Researcher: The site on this DUF6894 family protein from Mesorhizobium mixes hydrophobic side chains with many charged ones, mostly acidic. How can an antibody Fv cover the former without stranding the latter?

The target is: MPRFFFDLADDGEIHPDTEGVDLPTLESVENEATRALLEIVKDQKSHGFREVAFRVRDQASQLFVVKVTFELSREVRDG

The starting Fv is: VH: EVQLVQSGAEVKKPGESLKISCKGSGYNFTHSLIGWVRQMPGKGLEWMGVIFPQISDTRYSPSFQGQVTISADKSISTAYLQWSSLKASDTAMYYCARRNILLGSDGTIDGMDVWGKGTTVTVSS VL: QSVLTQPPSASGTPGQRVTISCSGSSSKFEDYEVYWYQQLPGTAPKLFIYRDNERPSGVPDRFSGSKSGTSASLAISGLRSEDEADYYCAASAGFLSPTVFGTGTKVTVL

Co-folded model of the target and the binder:
Amino acid sequence: MPRFFFDLADDGEIHPDTEGVDLPTLESVENEATRALLEIVKDQKSHGFREVAFRVRDQASQLFVVKVTFELSREVRDG
Amino acid sequence: EVQLVQSGAEVKKPGESLKISCKGSGYNFTHSLIGWVRQMPGKGLEWMGVIFPQISDTRYSPSFQGQVTISADKSISTAYLQWSSLKASDTAMYYCARRNILLGSDGTIDGMDVWGKGTTVTVSS
Amino acid sequence: QSVLTQPPSASGTPGQRVTISCSGSSSKFEDYEVYWYQQLPGTAPKLFIYRDNERPSGVPDRFSGSKSGTSASLAISGLRSEDEADYYCAASAGFLSPTVFGTGTKVTVL
């Protein structure tokens, strides 16, 4: 079974996946990266900005990146 | 074999500090969360908080926020639960449990699927 | 919502069906996934149901979960003496979100 590595970027800080996950197809890898990323950010309390991504690779190459960006921007009100 | 091995029973006095441990083995420690659950004698289960060791993202129950510290050292696959000053009311069984984030073809599932055997903490004067 | 309500006890004779309710008081419960844990005396809890109605490998198919509105239910069909335990529901909106445990139900086999 192919092994894929899910390096996690949290606001630009990279946390390598040294172990990897065995999954049968690229489609299953894309689905799992998306599902897991959404669970990591779910119910996240944010002050204005956060960006979390999986940078997925096999042993040979970078394959794709899935990214979630949260941004809260407040409109300035005139008085 | 997937296991969470918890540190041994503790007998302490009020005001003392304590750090108990939960070591994961047989699985990819950084692919999962470690949650901590308290069970007071004769009572139900209480969720205390959780850590995602890969990024040190830690969340607490409102009831335990500021009362304990949850931490992890991913280089040794170990999570910790820590008190700076124990109270008699901290007397309880403390479980750690994993909750998988990355679900592979190895039969990993959602939920707290593997639990430690628990650490008994007794705090008495 | 800080706790889920369960009946304190339930009982049946061998072969009967026992159901255990788990109630949230908040509309947010509809968005939560429900889990069930069995705790045998003197042991750690064991996951019996996840994602409302899924069973881990090794859990007998006579255990079934369901969820509707602000309530969830665990059913034990063909009750056996080894089913005598405490059962806890739990709910969570996400992996890093707080988990709320139910009050627990002691199942007695008569």
């Amino acid at each position: 079974m192919p092994r894929f590595f899910f390096d996690l970027a949290d606001d630009g800080e990279i946390h390598p996946d040294t172990e990897g996950v065995d999954l049968p197809t690229l489609e299953s890898v894309e689905n799992e990266a998306t599902r897991a990323l959404l669970e990591i950010v779910k119910d996240q309390k944010s002050h204005g900005f956060r960006e979390v991504a999986f940078r997925v690779r096999d042993q040979a190459s970078q394959l794709f990146v899935v990214k979630v960006t949260f941004e809260l921007s407040r409109e300035v009100r005139d008085g | 074999e997937v296991q969470l091995v918890q540190s041994g029973a503790e007998v302490k006095k009020p005001g003392e500090s304590l750090k108990i441990s939960c070591k994961g083995s047989g699985y990819n420690f950084t692919h999962s969360l470690i949650g901590w659950v308290r069970q007071m004698p004769g009572k139900g289960l209480e969720w205390m908080g959780v850590i995602f060791p890969q990024i040190s993202d830690t969340r607490y129950s409102p009831s335990f926020q500021g009362q304990v510290t949850i931490s992890a050292d991913k280089s040794i696959s170990t999570a910790y639960l820590q008190w700076s000053s124990l109270k008699a009311s901290d007397t309880a069984m403390y479980y750690c449990a994993r909750r998988n984030i990355l679900l592979g073809s190895d039969g990993t599932i959602d939920g707290m699927d593997v639990w430690g055997k628990g650490t008994t903490v007794t705090v008495s004067s | 919502q800080s706790v889920l309500t369960q009946p304190p006890s339930a009982s049946g004779t061998p072969g009967q069906r026992v159901t255990i309710s788990c109630s949230g008081s908040s509309s947010k419960f509809e968005d939560y996934e429900v889990y069930w844990y069995q705790q045998l005396p003197g042991t750690a809890p064991k996951l019996f149901i996840y994602r409302d109605n899924e069973r881990p490998s090794g859990v007998p198919d006579r255990f079934s979960g369901s969820k509707s509105g602000t309530s969830a239910s665990l059913a034990i069909s063909g009750l056996r003496s080894e089913d005598e335990a405490d059962y806890y529901c739990a709910a969570s909106a996400g992996f890093l979100s707080p988990t709320v445990f139910g009050t627990g139900t002691k199942v007695t086999v008569l």

Modeller: All structures and binding outcomes here are computed, not measured. Numbering is sequential along each chain. Binder residues carry VH or VL, and all others are the target's. Each trial modifies the template, the best design so far.

Researcher: VL Gly94 grazes Glu39 and Lys42. Following VL G94S, how does binding compare?

Modeller: It is predicted to be comparable, so the template stays. Serine rests against Lys42, apparently for no net gain.

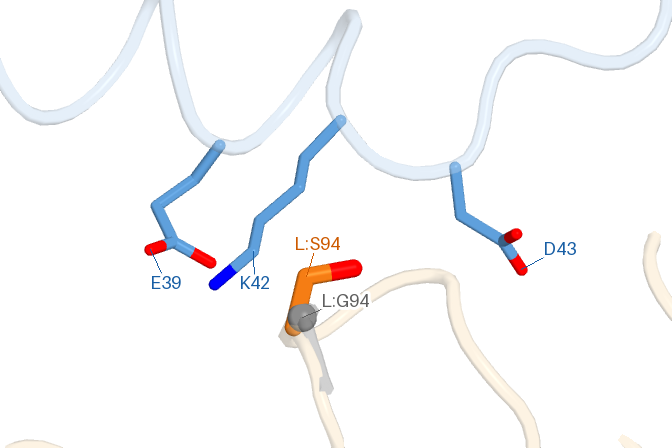
VL G94S near Glu39, Lys42 and Asp43, with the old side chain gray, the new orange and target residues blue. Each close-up shows one of several predicted models, with close polar atoms joined by dashes; the text goes by what most predictions agree on, which may be fewer bonds.

Researcher: VH Ile55 lies against Asp10, and VH Asp57 brushes Arg50. Assume VH I55Y and D57N are introduced. Is binding predicted to drop?

Modeller: Yes, steeply, and no reliable pose emerges. The bulkier ring or the lost negative charge near Arg50 could be responsible.

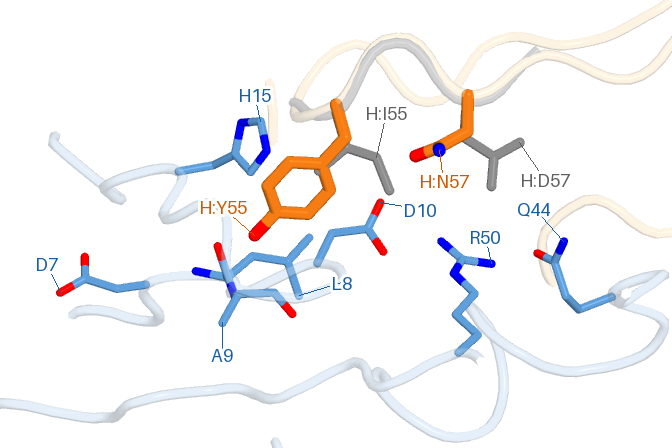
VH I55Y and D57N, laid onto the template's pose near Asp10, His15 and Arg50.

Researcher: VH Ile101 makes a backbone hydrogen bond to Arg35. Does VH I101D improve or spoil binding?

Modeller: It is predicted to spoil it badly, leaving the pose uncertain. Despite the nearby arginine, a carboxylate probably sits poorly beside hydrophobic Ala36 and Ile40.

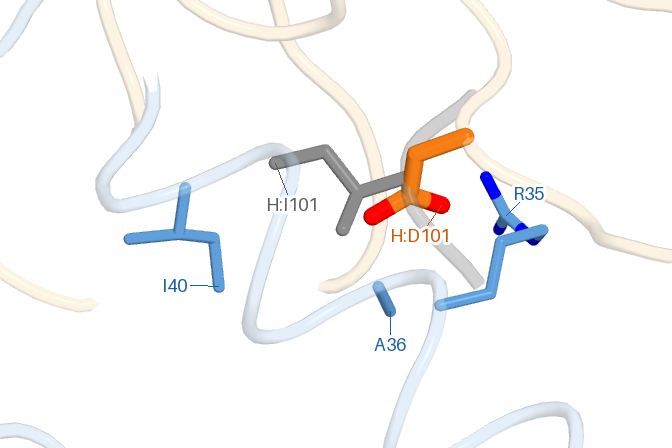
VH I101D, laid onto the template's pose near Arg35, Ala36 and Ile40.

Researcher: VH Asn28 touches Glu19, and VH Gln54 touches His15. Imagine a version with VH N28S and Q54H. How would its affinity compare?

Modeller: Predicted affinity is far lower. With no dependable pose, contacts cannot say which substitution is responsible.

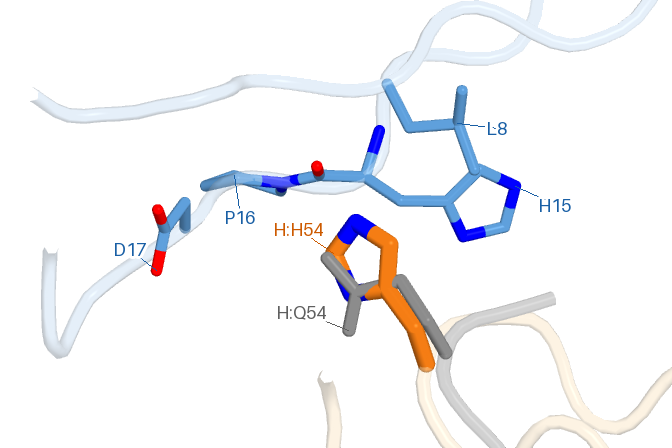
VH Q54H, laid onto the template's pose near Leu8, His15 and Asp17.

Researcher: VH Gln54 still meets His15, while VL Ser97 skims Lys42. How does the binder fare with VH Q54R and VL S97M?

Modeller: It is predicted to bind better and becomes the template. The arginine hydrogen-bonds to the backbone of Phe6 and His15 and lies along Leu8 and Asp17. The methionine covers Lys42 and Asp43, and VH Arg59 gains bonds to the backbone of Ile40 and Lys42. Longer reach may help, but neither substitution can be credited alone.

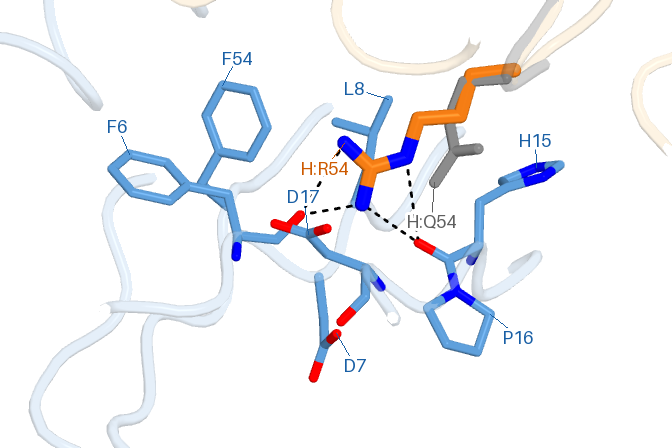
VH Q54R near Phe6, Leu8, His15 and Asp17.

Researcher: VH His31 hydrogen-bonds to Asp17 and touches Gly20, and VL Met97 covers Lys42 and Asp43. Do VH H31N and VL M97H lower predicted binding?

Modeller: Yes, greatly. The asparagine only grazes Asp17 and Glu19. The new histidine bonds to Glu39 but leaves Asp43, and VH Asp57 loses a salt bridge to Arg50. The losses seem to outweigh the new bond.

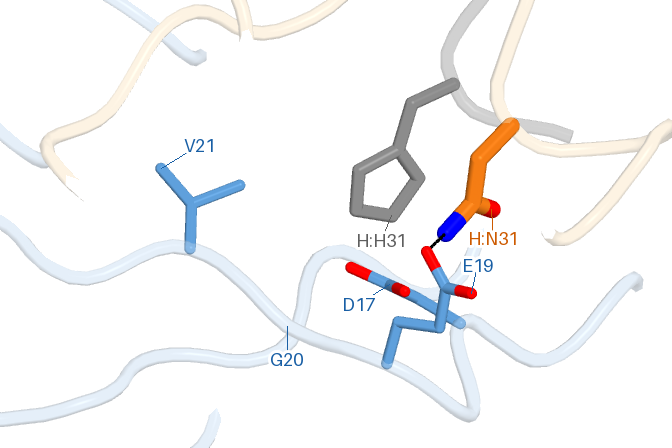
VH H31N near Asp17, Glu19 and Gly20.

Researcher: VL Gly94 still skirts Glu39 and Lys42. Does VL G94S help or harm this template?

Modeller: The prediction is much weaker binding. Serine meets Lys42 as before, but the VH Asp57 salt bridge and VH Arg59 backbone bonds disappear. A substitution tolerated earlier apparently disturbs this newer arrangement.

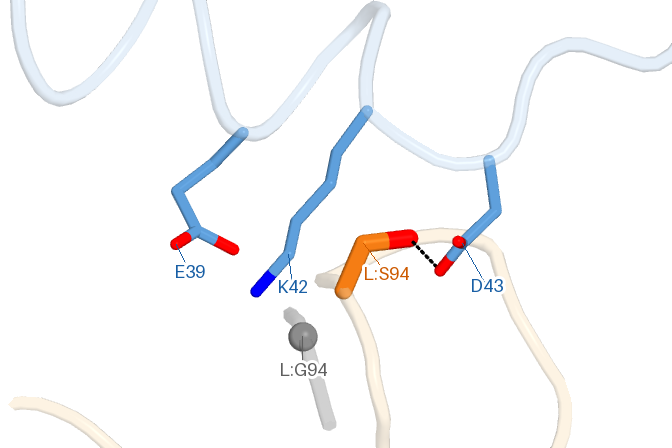
VL G94S near Glu39, Lys42 and Asp43.

Researcher: VH Arg54 bonds to the Phe6 and His15 backbone, while VH Ile101 bonds to Arg35 and touches Ile40. What affinity would VH R54Q with I101V give?

Modeller: Predicted affinity is roughly unchanged, and the template stays. Glutamine bonds to the backbone of His15 and Pro16, while valine just reaches Ala36. Glutamine may therefore do much of arginine's job.

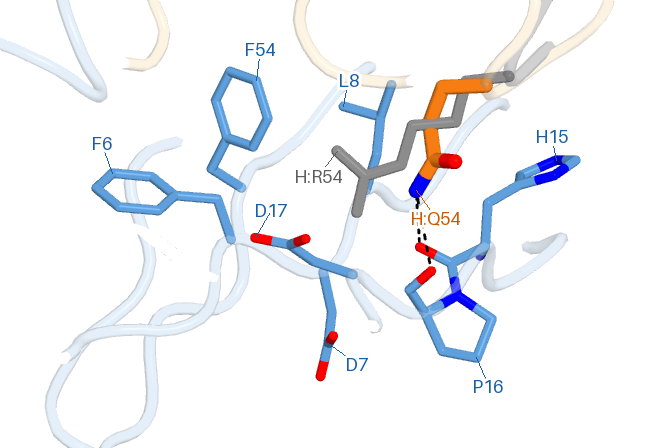
VH R54Q near Phe6, His15 and Pro16.

Researcher: VH Phe52 rests on Leu8 and Ile40. Following VH F52E, how does binding compare?

Modeller: It is predicted to be far worse. Glutamate scarcely reaches Ile40, and VH Arg54 loses its bonds to Phe6 and His15. A charge is probably a poor cover for this hydrophobic patch.

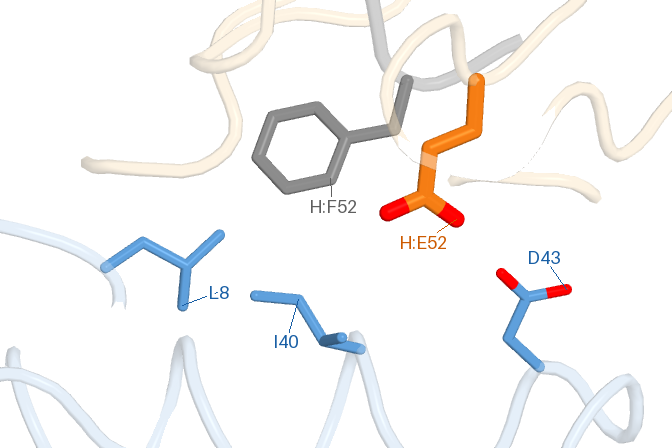
VH F52E near Leu8, Ile40 and Asp43.

Researcher: VH Arg59 bonds to the Ile40 and Lys42 backbone, close to positively charged Arg50. VH Leu103 touches Arg35 and bonds through its backbone to Glu32. With VH R59Q and L103Y, is binding predicted to drop?

Modeller: Yes, sharply, with no trustworthy pose. Losing the arginine's bonds or accommodating the tyrosine might explain it.

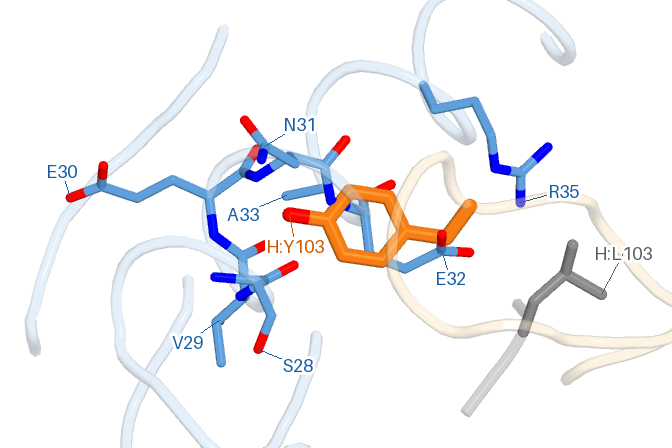
VH L103Y, laid onto the template's pose near Glu32 and Arg35.

Researcher: VH Arg54 holds the Phe6 and His15 backbone, and VH Leu102 contacts Phe6 and Val21. Do VH R54F and L102P improve or spoil binding?

Modeller: They are predicted to spoil it severely, and the pose is unresolved. Phenylalanine's side chain cannot make those hydrogen bonds, and proline may distort CDR-H3. Either could suffice.

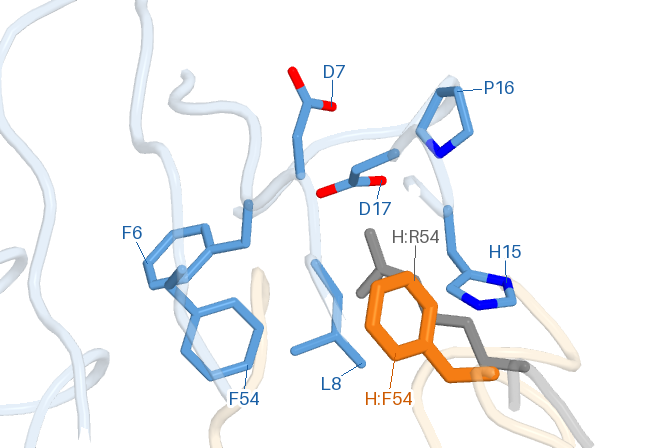
VH R54F, laid onto the template's pose near Phe6, Leu8 and His15.

Researcher: VH Asn28 lies against Glu19. Imagine VH N28S alone. How would affinity compare?

Modeller: Predicted affinity is higher, making this the template. Serine still touches Glu19, and VH Ser105 loses a bond to Asp22, so contacts don't explain the gain. The result does cast suspicion on VH Q54H in the earlier pair, although that template differed.

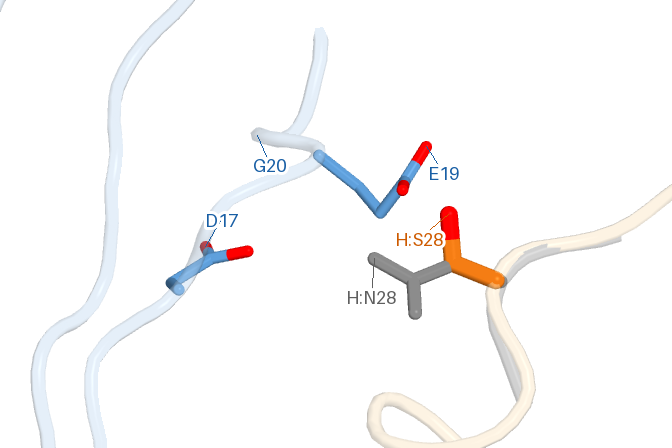
VH N28S near Asp17, Glu19 and Gly20.

Researcher: VH Leu103 contacts Glu32 and Arg35, while VL Phe95 leans on Glu39 and bonds to it through its backbone. How do VH L103F and VL F95A fare?

Modeller: The pair is predicted to bind better and is carried forward. Both backbone bonds survive, the new ring lies against Glu32 and Arg35, and VH Ser105 regains its bond to Asp22. The ring may suit those long side chains, while the VL ring seems dispensable, but their contributions aren't separated.

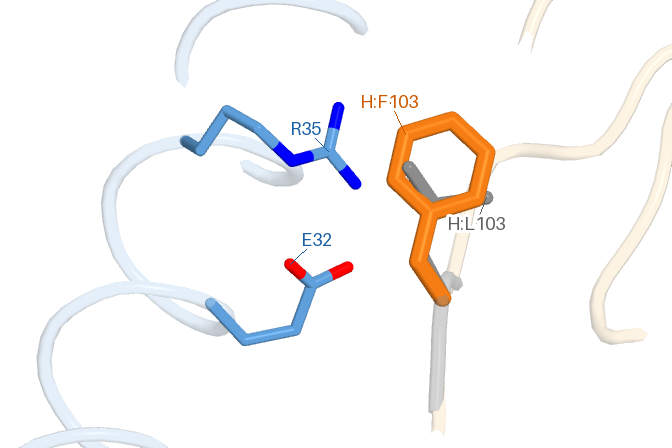
VH L103F near Glu32 and Arg35.

Researcher: VH Leu33 has no steady target contact, and VH Phe103 spans Glu32 and Arg35. Assume VH L33W and F103P. Does predicted binding drop?

Modeller: Yes, substantially, and the pose shifts. Tryptophan reaches Ile40, while proline meets Val21, Leu23 and Glu32. Proline lacks a backbone NH, which may explain the lost Glu32 bond. The tryptophan could also displace VH Phe52, which leaves Leu8.

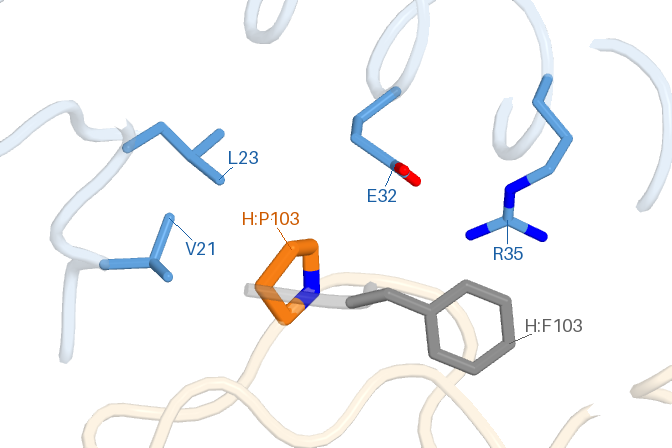
VH F103P near Val21, Leu23, Glu32 and Arg35.

Researcher: VH Tyr27 makes no lasting contact, and VH Phe52 bridges Leu8 and Ile40. Do VH Y27F and F52R help or harm?

Modeller: Predicted binding suffers greatly, and the binder moves. VH Phe27 touches Glu19, the arginine only brushes Ile40, Asp43 and Gln44, and VH His31 loses its Asp17 bond. As with glutamate, a charge replacing the ring is the likely cause, though it isn't isolated here.

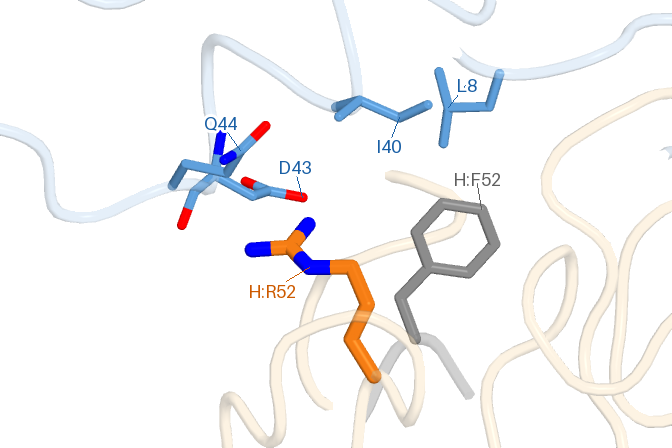
VH F52R near Leu8, Ile40, Asp43 and Gln44.

Researcher: VL Gly94 lightly contacts Glu39 and Lys42. What affinity would VL G94R give?

Modeller: Predicted affinity is lower, so the template stays. Arginine forms a salt bridge with Asp43 but sits close to positively charged Lys42. Repulsion may contribute, though the serine results suggest that simply losing glycine can be costly.

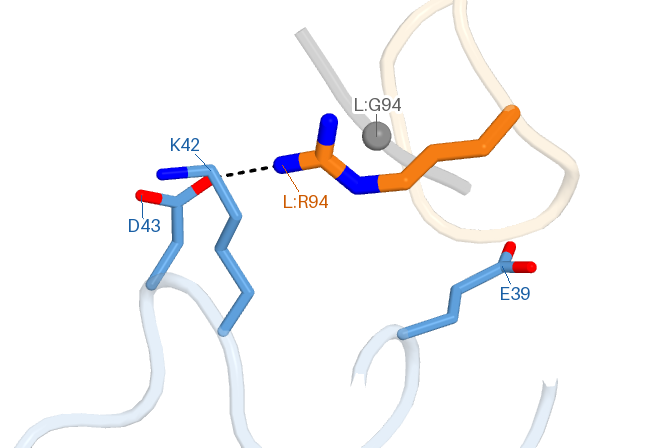
VL G94R near Glu39, Lys42 and Asp43.

Researcher: Which design comes out best overall?

Modeller: The one carrying VH N28S, Q54R and L103F with VL F95A and S97M. It is predicted to bind far better than the start, with a confidently modelled interface.

Its sequence is: VH: EVQLVQSGAEVKKPGESLKISCKGSGYSFTHSLIGWVRQMPGKGLEWMGVIFPRISDTRYSPSFQGQVTISADKSISTAYLQWSSLKASDTAMYYCARRNILFGSDGTIDGMDVWGKGTTVTVSS VL: QSVLTQPPSASGTPGQRVTISCSGSSSKFEDYEVYWYQQLPGTAPKLFIYRDNERPSGVPDRFSGSKSGTSASLAISGLRSEDEADYYCAASAGALMPTVFGTGTKVTVL

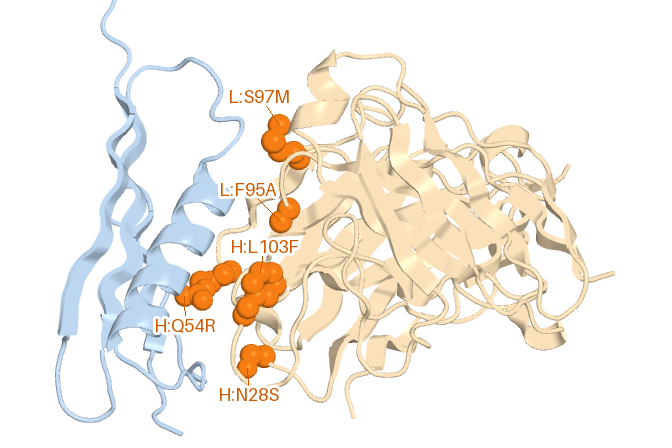
The final complex, with the target pale blue, the binder pale orange and side chains that differ from the start as orange spheres.

Researcher: What does this target want from a binder?

Modeller: The predictions favor hydrophobic cover, with VH Phe52 over Leu8 and Ile40, an aliphatic residue at VH 101, and VH Leu102 against Phe6 and Val21. Around that, they favor hydrogen bonds from VH His31 to Asp17, from arginine or glutamine at VH 54 to the His15 backbone, and from the binder's backbone to Glu32, Arg35, Glu39 and Lys42.

Serine is preferred to asparagine at VH 28, and glycine is safest at VL 94. VH Phe103, VL Ala95 and VL Met97 have support only in combination. The predictions disfavor charges at VH 52 and aspartate at VH 101. Less certainly, since these came in pairs, they also disfavor rings at VH 54 and prolines at VH 102 and 103.